The target is D-arabinono-1,4-lactone oxidase from Actinomycetes.

Target sequence: TPSSGDEQQSEYHVARAVAADALAALDDVAELIAPVLLVSELRTVAADELWLSPNYRRDSFVLHFTWVDDTRAVLPVVAAVEERLAPFAPRPHWGKVFVTDPAELAARYPRHPDFATLLTDLDPKAKFHTEALAHYFPR

Starting nanobody, numbered sequentially along the chain: EVKLVESGGGLVQPGGSLRLSCAASGSDSDFFKMGWYRQTPGKQRDLVADIIVDGFIKYGDSVKGRFTISRDNTKNTVYLQMNSLKPEDTAVYYCYGKSIGLRTYWGQGTQVTVSS

Predicted structure:
Amino acid sequence: TPSSGDEQQSEYHVARAVAADALAALDDVAELIAPVLLVSELRTVAADELWLSPNYRRDSFVLHFTWVDDTRAVLPVVAAVEERLAPFAPRPHWGKVFVTDPAELAARYPRHPDFATLLTDLDPKAKFHTEALAHYFPR
Amino acid sequence: EVKLVESGGGLVQPGGSLRLSCAASGSDSDFFKMGWYRQTPGKQRDLVADIIVDGFIKYGDSVKGRFTISRDNTKNTVYLQMNSLKPEDTAVYYCYGKSIGLRTYWGQGTQVTVSS
């Protein structure tokens, strides 16, 4: 049968207190979102203490998008969504599609420097330092 | 290999105009965002303008209203029309692109000098 890979996903966590403002900010890009959006989901998640969690010490309002499986059509829309959400310090889900620059991402995670140090302590010869890790945690 | 080749820089009088071009080529040159940064000696690169394929344009505050970015997707080329140039616009202008492979590429830069 044809491929079942028809979907890509993005997910952004903002402070719960700014939920309404974040939603309102997306009105400007609704016409860009509509052609590529299959499903959206809104939820809240309690703060936790995990260093790389999007919910690290911040109760979150979560904006989730399921996109069509067309990277060329989707990435410009993801970039536009991120531009509208930027004032709210969004933290993208690490396992989903985002285009946030590494420096901007590092600024949004308070323990990014501590995690970078931990990576160096545990892997001093960079034996497990993948291309993705090097991109987000440069040595 | 990805190449970004800038052209159109040079020396111009205050109040003058220049048009910069940047042509992209290579295996990872399918860019969803392209644009321009500039740099004066001893300072970090500052955003001049960028454009997303589907029409979002962002300008730096100091150039808004004077510069215009545009893109020809069929030629994989971005343009910067710079009008009403000021001495403060003197800098090396770098083209950049962000690919669908999520990598950022930079050109070698082109000098723009605005001097009476």

All structures and binding effects described here are computed predictions, not measurements.

## Round 1: p.Ile52His

Binder Ile52, in CDR2, rests against Pro76, Ala79 and Ala80 on a target helix. Predicted affinity for the p.Ile52His variant drops sharply, and the model cannot place the nanobody with confidence. A broad, polar ring is probably hard to accommodate against these small nonpolar residues.

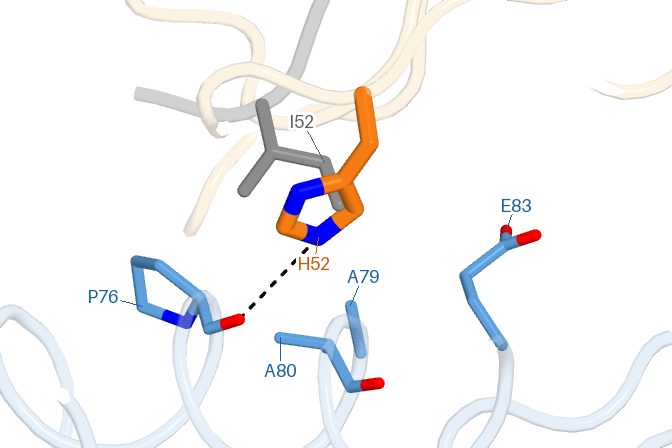
Position 52 with p.Ile52His near target Pro76, Ala79, Ala80 and Glu83; close-ups show old side chains in gray, new ones in orange and target residues in blue. Only one of the repeated predictions is pictured each time, with dashes for its possible hydrogen bonds; the text follows the consensus of the predictions, so the two can differ.

## Round 2: p.Phe56His

Also in CDR2, Phe56 covers the target's helical Val29, Leu32 and Ala80. Under p.Phe56His, predicted binding is far worse, with no reliable docking position. Histidine is still aromatic, but its smaller, more polar ring likely makes a poor cover for this hydrophobic patch.

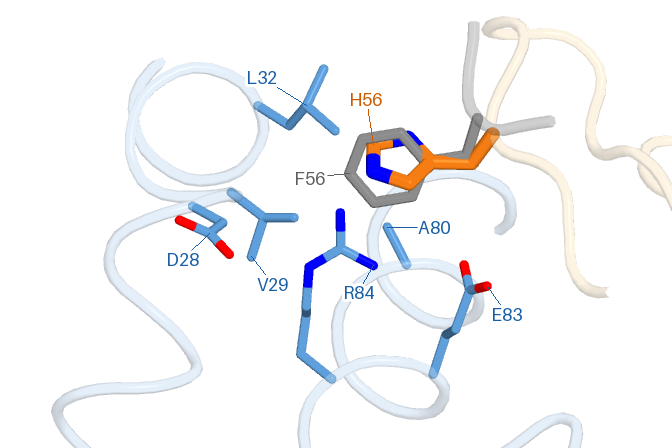
The p.Phe56His mutation with target Val29, Leu32, Ala80 and their neighbors.

## Round 3: p.Asp30Asn

Asp30, in the binder's CDR1, forms a salt bridge with target Arg72. Introduced into the binder, p.Asp30Asn severely compromises predicted affinity and leaves the binding mode uncertain. Asparagine has nearly the same shape as aspartate but is neutral, which suggests that the negative charge is what matters.

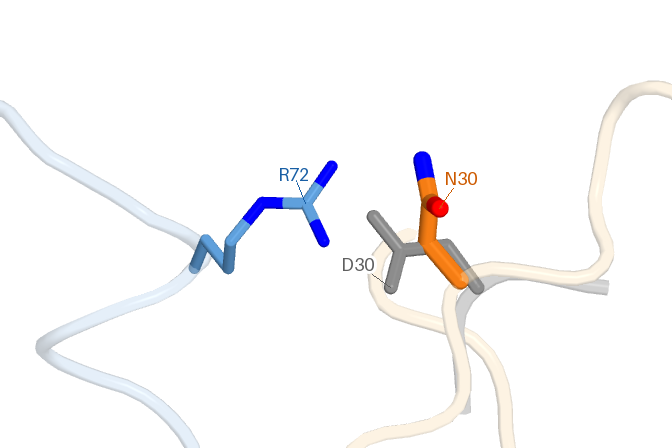
The p.Asp30Asn mutation opposite target Arg72.

## Round 4: p.Lys98Leu

Lys98, in CDR3, grips a target loop through a hydrogen bond to the Val99 backbone and a salt bridge with Asp101. The p.Lys98Leu variant is predicted to associate less readily than the working design. No dependable complex emerges, plausibly because leucine's hydrocarbon side chain can supply neither polar interaction.

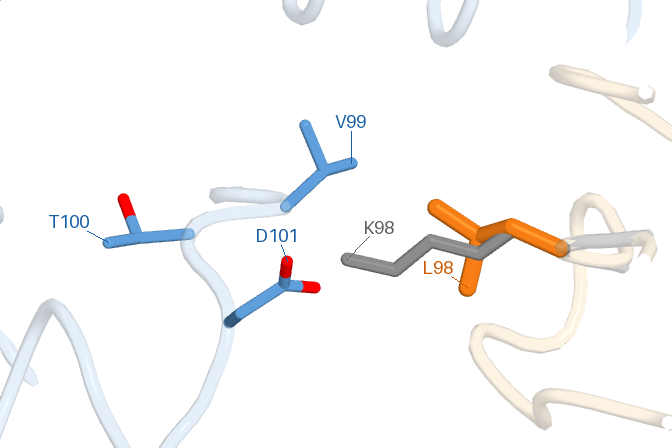
The p.Lys98Leu variant laid onto the earlier design's pose, beside target Val99, Thr100 and Asp101.

## Round 5: p.Ile52Met and p.Arg103His

Binder Ile52 touches target Pro76, Ala79 and Ala80, while Arg103 in CDR3 pairs with target Glu131. With p.Ile52Met and p.Arg103His together, predicted affinity falls steeply, and the placement becomes unreliable. Methionine may be too long for its site, and a mostly neutral histidine is unlikely to keep the salt bridge. Either could be responsible.

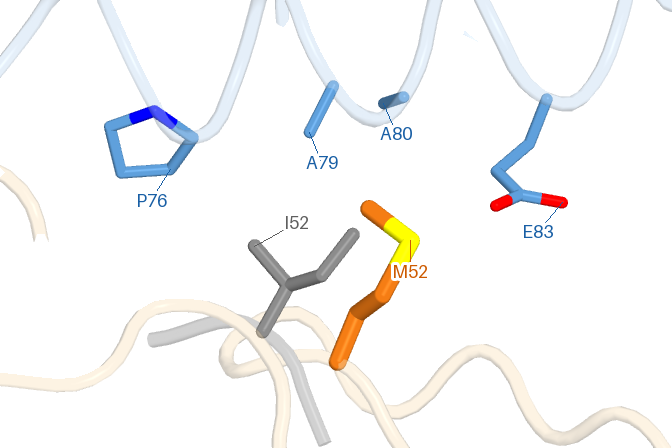
The p.Ile52Met mutation near target Pro76, Ala79, Ala80 and Glu83.

## Round 6: p.Leu102Glu

Leu102, in CDR3, makes a hydrophobic contact with Leu75 on the target helix. Under p.Leu102Glu, modelled binding is much worse, and no convincing arrangement is found. Glutamate likely sacrifices that contact while bringing a charge, which prefers water, up against a nonpolar surface.

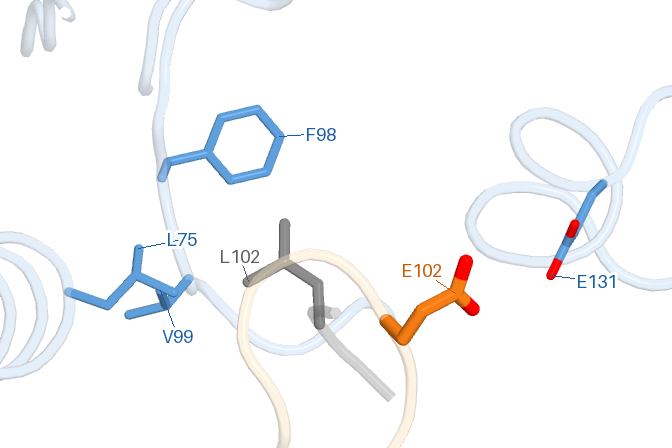
The p.Leu102Glu variant superimposed on the earlier design's pose, with target Leu75, Phe98, Val99 and Glu131.

## Round 7: p.Phe32Leu and p.Leu102Phe

Phe32, in CDR1, spans target Leu75, Pro76, Ala79 and Val99, and binder Leu102 shares the Leu75 contact. Introduced together, p.Phe32Leu and p.Leu102Phe badly compromise predicted affinity. The model does not settle on a complex. Both positions remain hydrophobic, so shape probably matters too, though the two effects cannot be separated.

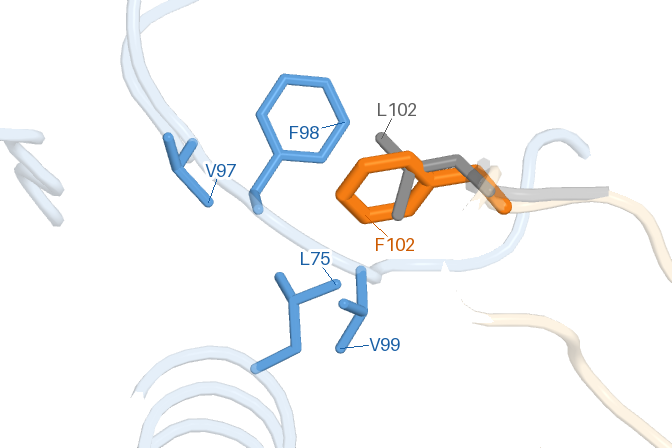
The p.Leu102Phe mutation near target Leu75, Val97, Phe98 and Val99.

## Round 8: p.Ile52Leu and p.Leu102Pro

These mutations replace Ile52, which meets target Pro76, Ala79 and Ala80, and Leu102, which meets target Leu75. The double variant is expected to associate less readily than the working design.

Leu52 keeps both alanines but trades Pro76 for Glu83, and Pro102 makes no lasting contact with the target. Elsewhere, binder Asp54 gains a salt bridge with target Arg84, and binder Ile100 reaches target Arg72. These additions apparently fail to offset the shift at position 52, the lost Leu75 contact, or both.

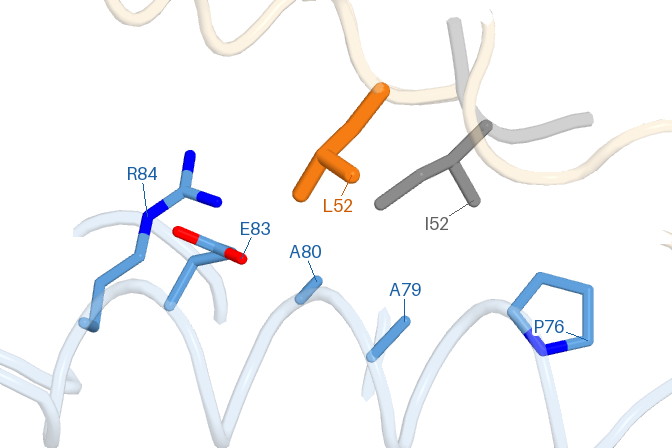
The p.Ile52Leu mutation with target Pro76, Ala79, Ala80, Glu83 and Arg84.

## Round 9: p.Phe32Gly

The ring of binder Phe32 links the target helix, at Leu75, Pro76 and Ala79, with the loop at Val99. Predicted affinity for the p.Phe32Gly variant plummets, and its position on the target is unresolved. Removing the side chain probably leaves a hole in the hydrophobic contact, and glycine may also loosen CDR1.

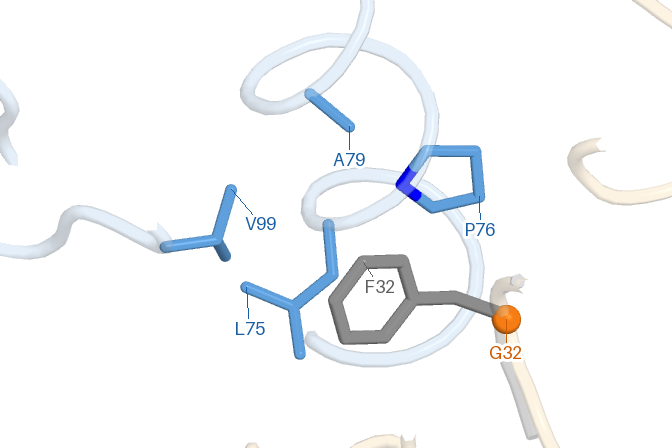
The p.Phe32Gly variant overlaid on the earlier design's pose, facing target Leu75, Pro76, Ala79 and Val99.

## Round 10: p.Ile52Leu and p.Lys58Arg

In CDR2, Ile52 lies against target Pro76, Ala79 and Ala80, while Lys58 only grazes target Glu83. Under p.Ile52Leu and p.Lys58Arg, predicted binding is worse, without a trustworthy model of the complex. Both swaps are conservative, although leucine branches farther from the backbone and arginine has a bulkier tip. Leu52 is common to this round and round 8, but it is never tested alone.

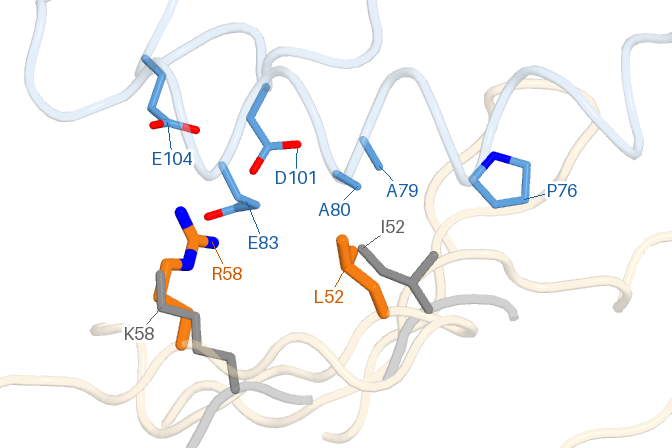
The p.Ile52Leu and p.Lys58Arg mutations, with target residues including Pro76, Ala80 and Glu83.

## Round 11: p.Ser29Phe and p.Phe56Leu

Binder Ser29, in CDR1, has no consistent target partner, whereas Phe56 covers target Val29, Leu32 and Ala80. Introducing p.Ser29Phe and p.Phe56Leu compromises predicted affinity and leaves the docking uncertain. Leucine may cover the patch less fully than a flat ring does, but the new bulk at binder position 29 could also contribute.

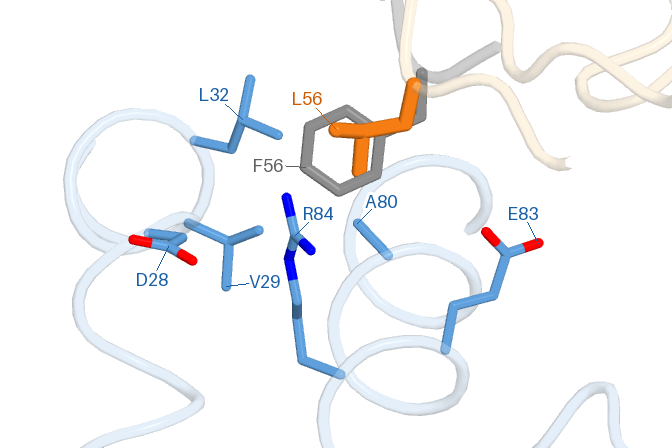
The p.Phe56Leu mutation with target Val29, Leu32, Ala80 and nearby residues.

## Round 12: p.Ile52Thr

This mutation puts threonine in place of the isoleucine touching target Pro76, Ala79 and Ala80. The p.Ile52Thr variant is predicted to associate more readily, and it becomes the working design.

Thr52 touches only Pro76, while binder Lys58 now rests against target Glu83. Threonine branches next to the backbone as isoleucine does, but it is smaller and more polar. It may let CDR2 settle more comfortably on the helix, and limited room would also fit the results with histidine, methionine and leucine.

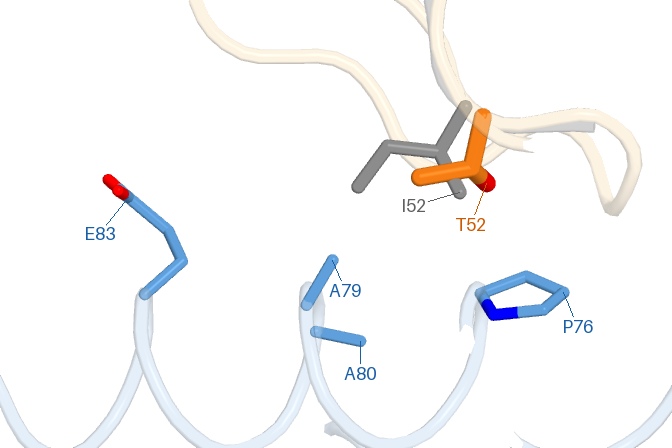
The p.Ile52Thr mutation beside target Pro76, Ala79, Ala80 and Glu83.

## Round 13: p.Phe56Met and p.Leu102Arg

In the working design, Phe56 reaches target Val29, Leu32, Ala80, Glu83 and Arg84, and Leu102 touches target Leu75. With p.Phe56Met and p.Leu102Arg, predicted affinity goes down.

Met56 retains only Ala80. Arg102 keeps Leu75 and adds target Val99, but binder Lys98 loses its hydrogen bond to the Val99 backbone. The shrunken contact at position 56 and the disturbed grip on the loop are both plausible causes.

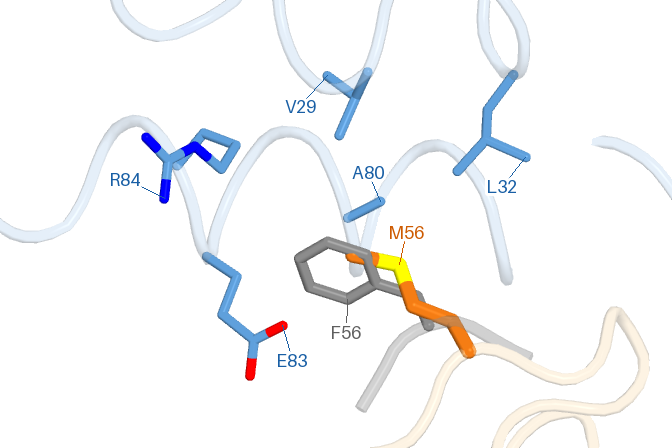
The p.Phe56Met mutation near target Val29, Leu32, Ala80, Glu83 and Arg84.

## Round 14: p.Val53Ser and p.Gly101Ser

Val53, in CDR2, leans on target Pro76, and Gly101, in CDR3, has no regular contact with the target. Under p.Val53Ser and p.Gly101Ser, predicted binding is better, and both mutations join Thr52 in the working design.

Ser53 just brushes Pro76, and Ser101 still has no stable partner, so the contacts do not explain the gain. Less crowding in CDR2 or a less flexible CDR3 could help, but neither mutation can be credited individually.

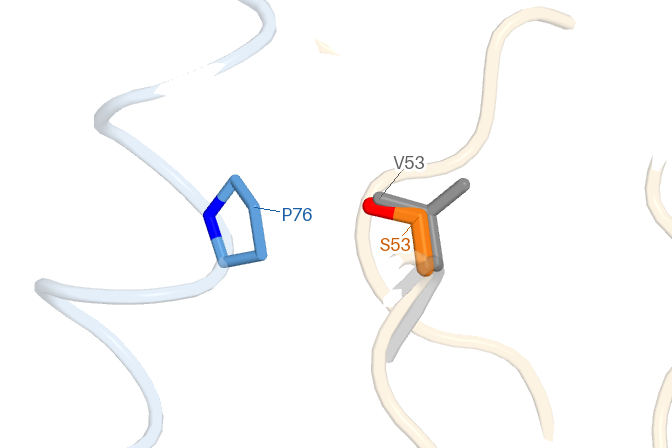
The p.Val53Ser mutation next to target Pro76.

## Round 15: p.Thr52Ile

Binder Thr52 touches target Pro76, and this mutation restores the original isoleucine while keeping both new serines. Introduced into the working design, p.Thr52Ile greatly compromises predicted affinity, so threonine stays.

Ile52 regains Ala79 and Ala80, and binder Lys33 forms a salt bridge with target Glu83. However, binder Asp50 now sits close to that same negative charge. Binder Lys58 no longer rests on Glu83, and Asp30 loses its close packing with target Arg72. The larger side chain seems to buy local contacts at the expense of the overall fit.

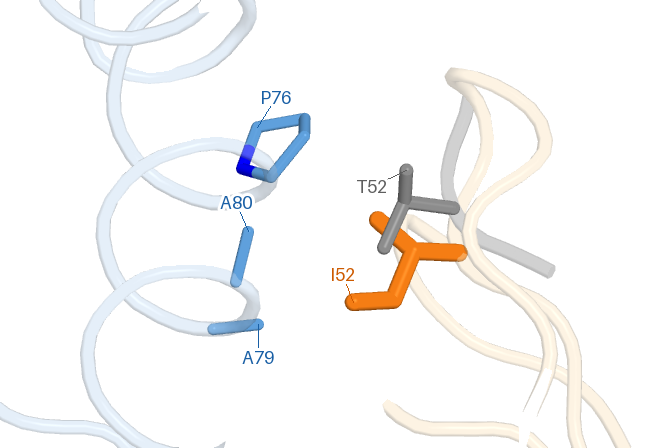
The p.Thr52Ile mutation against target Pro76, Ala79 and Ala80.

## What the target wants

The best design comes from round 14 and carries p.Ile52Thr, p.Val53Ser and p.Gly101Ser. It is predicted to bind far better than the starting nanobody, with moderate confidence in the modelled interface.

Final sequence: EVKLVESGGGLVQPGGSLRLSCAASGSDSDFFKMGWYRQTPGKQRDLVADITSDGFIKYGDSVKGRFTISRDNTKNTVYLQMNSLKPEDTAVYYCYGKSISLRTYWGQGTQVTVSS

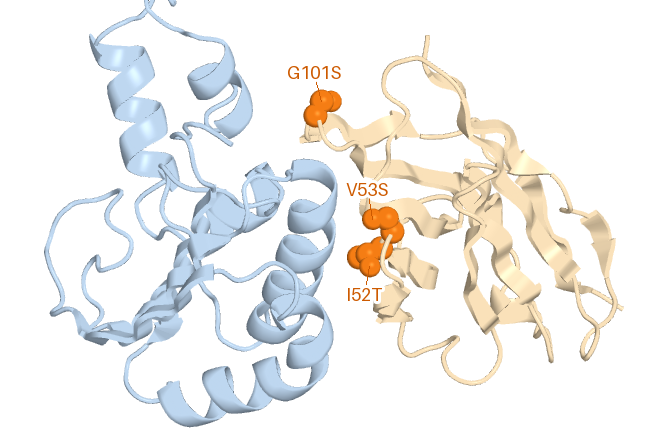
The whole final complex, with the target in pale blue, the binder in pale orange and side chains that differ from the start as orange spheres.

The predictions favor broad hydrophobic side chains over the target's helices. Binder Phe32 covers Leu75, Pro76, Ala79 and Val99, while Phe56 extends from Val29 and Leu32 to Ala80, Glu83 and Arg84. Binder Ile100 and Leu102 add aliphatic contacts with target Leu75. Every variant replacing Phe32, Phe56 or Leu102 fares worse, though the evidence from single mutations is limited to glycine at 32, histidine at 56 and glutamate at 102.

Around these contacts, the predictions favor complementary charges: binder Asp30 for target Arg72, Lys98 for Asp101 and the Val99 backbone, and Lys58 for Glu83. Removing the charge at 30 or 98 lowers predicted affinity, and an acidic side chain close to Glu83 is probably best avoided.

Near target Pro76, the predictions favor small side chains in CDR2. Threonine at 52 has the clearest support, since it outperforms isoleucine in two sequence backgrounds, while Ser53 and Ser101 are supported only as a pair. Larger residues are disfavored at position 52, even when they touch more of the target.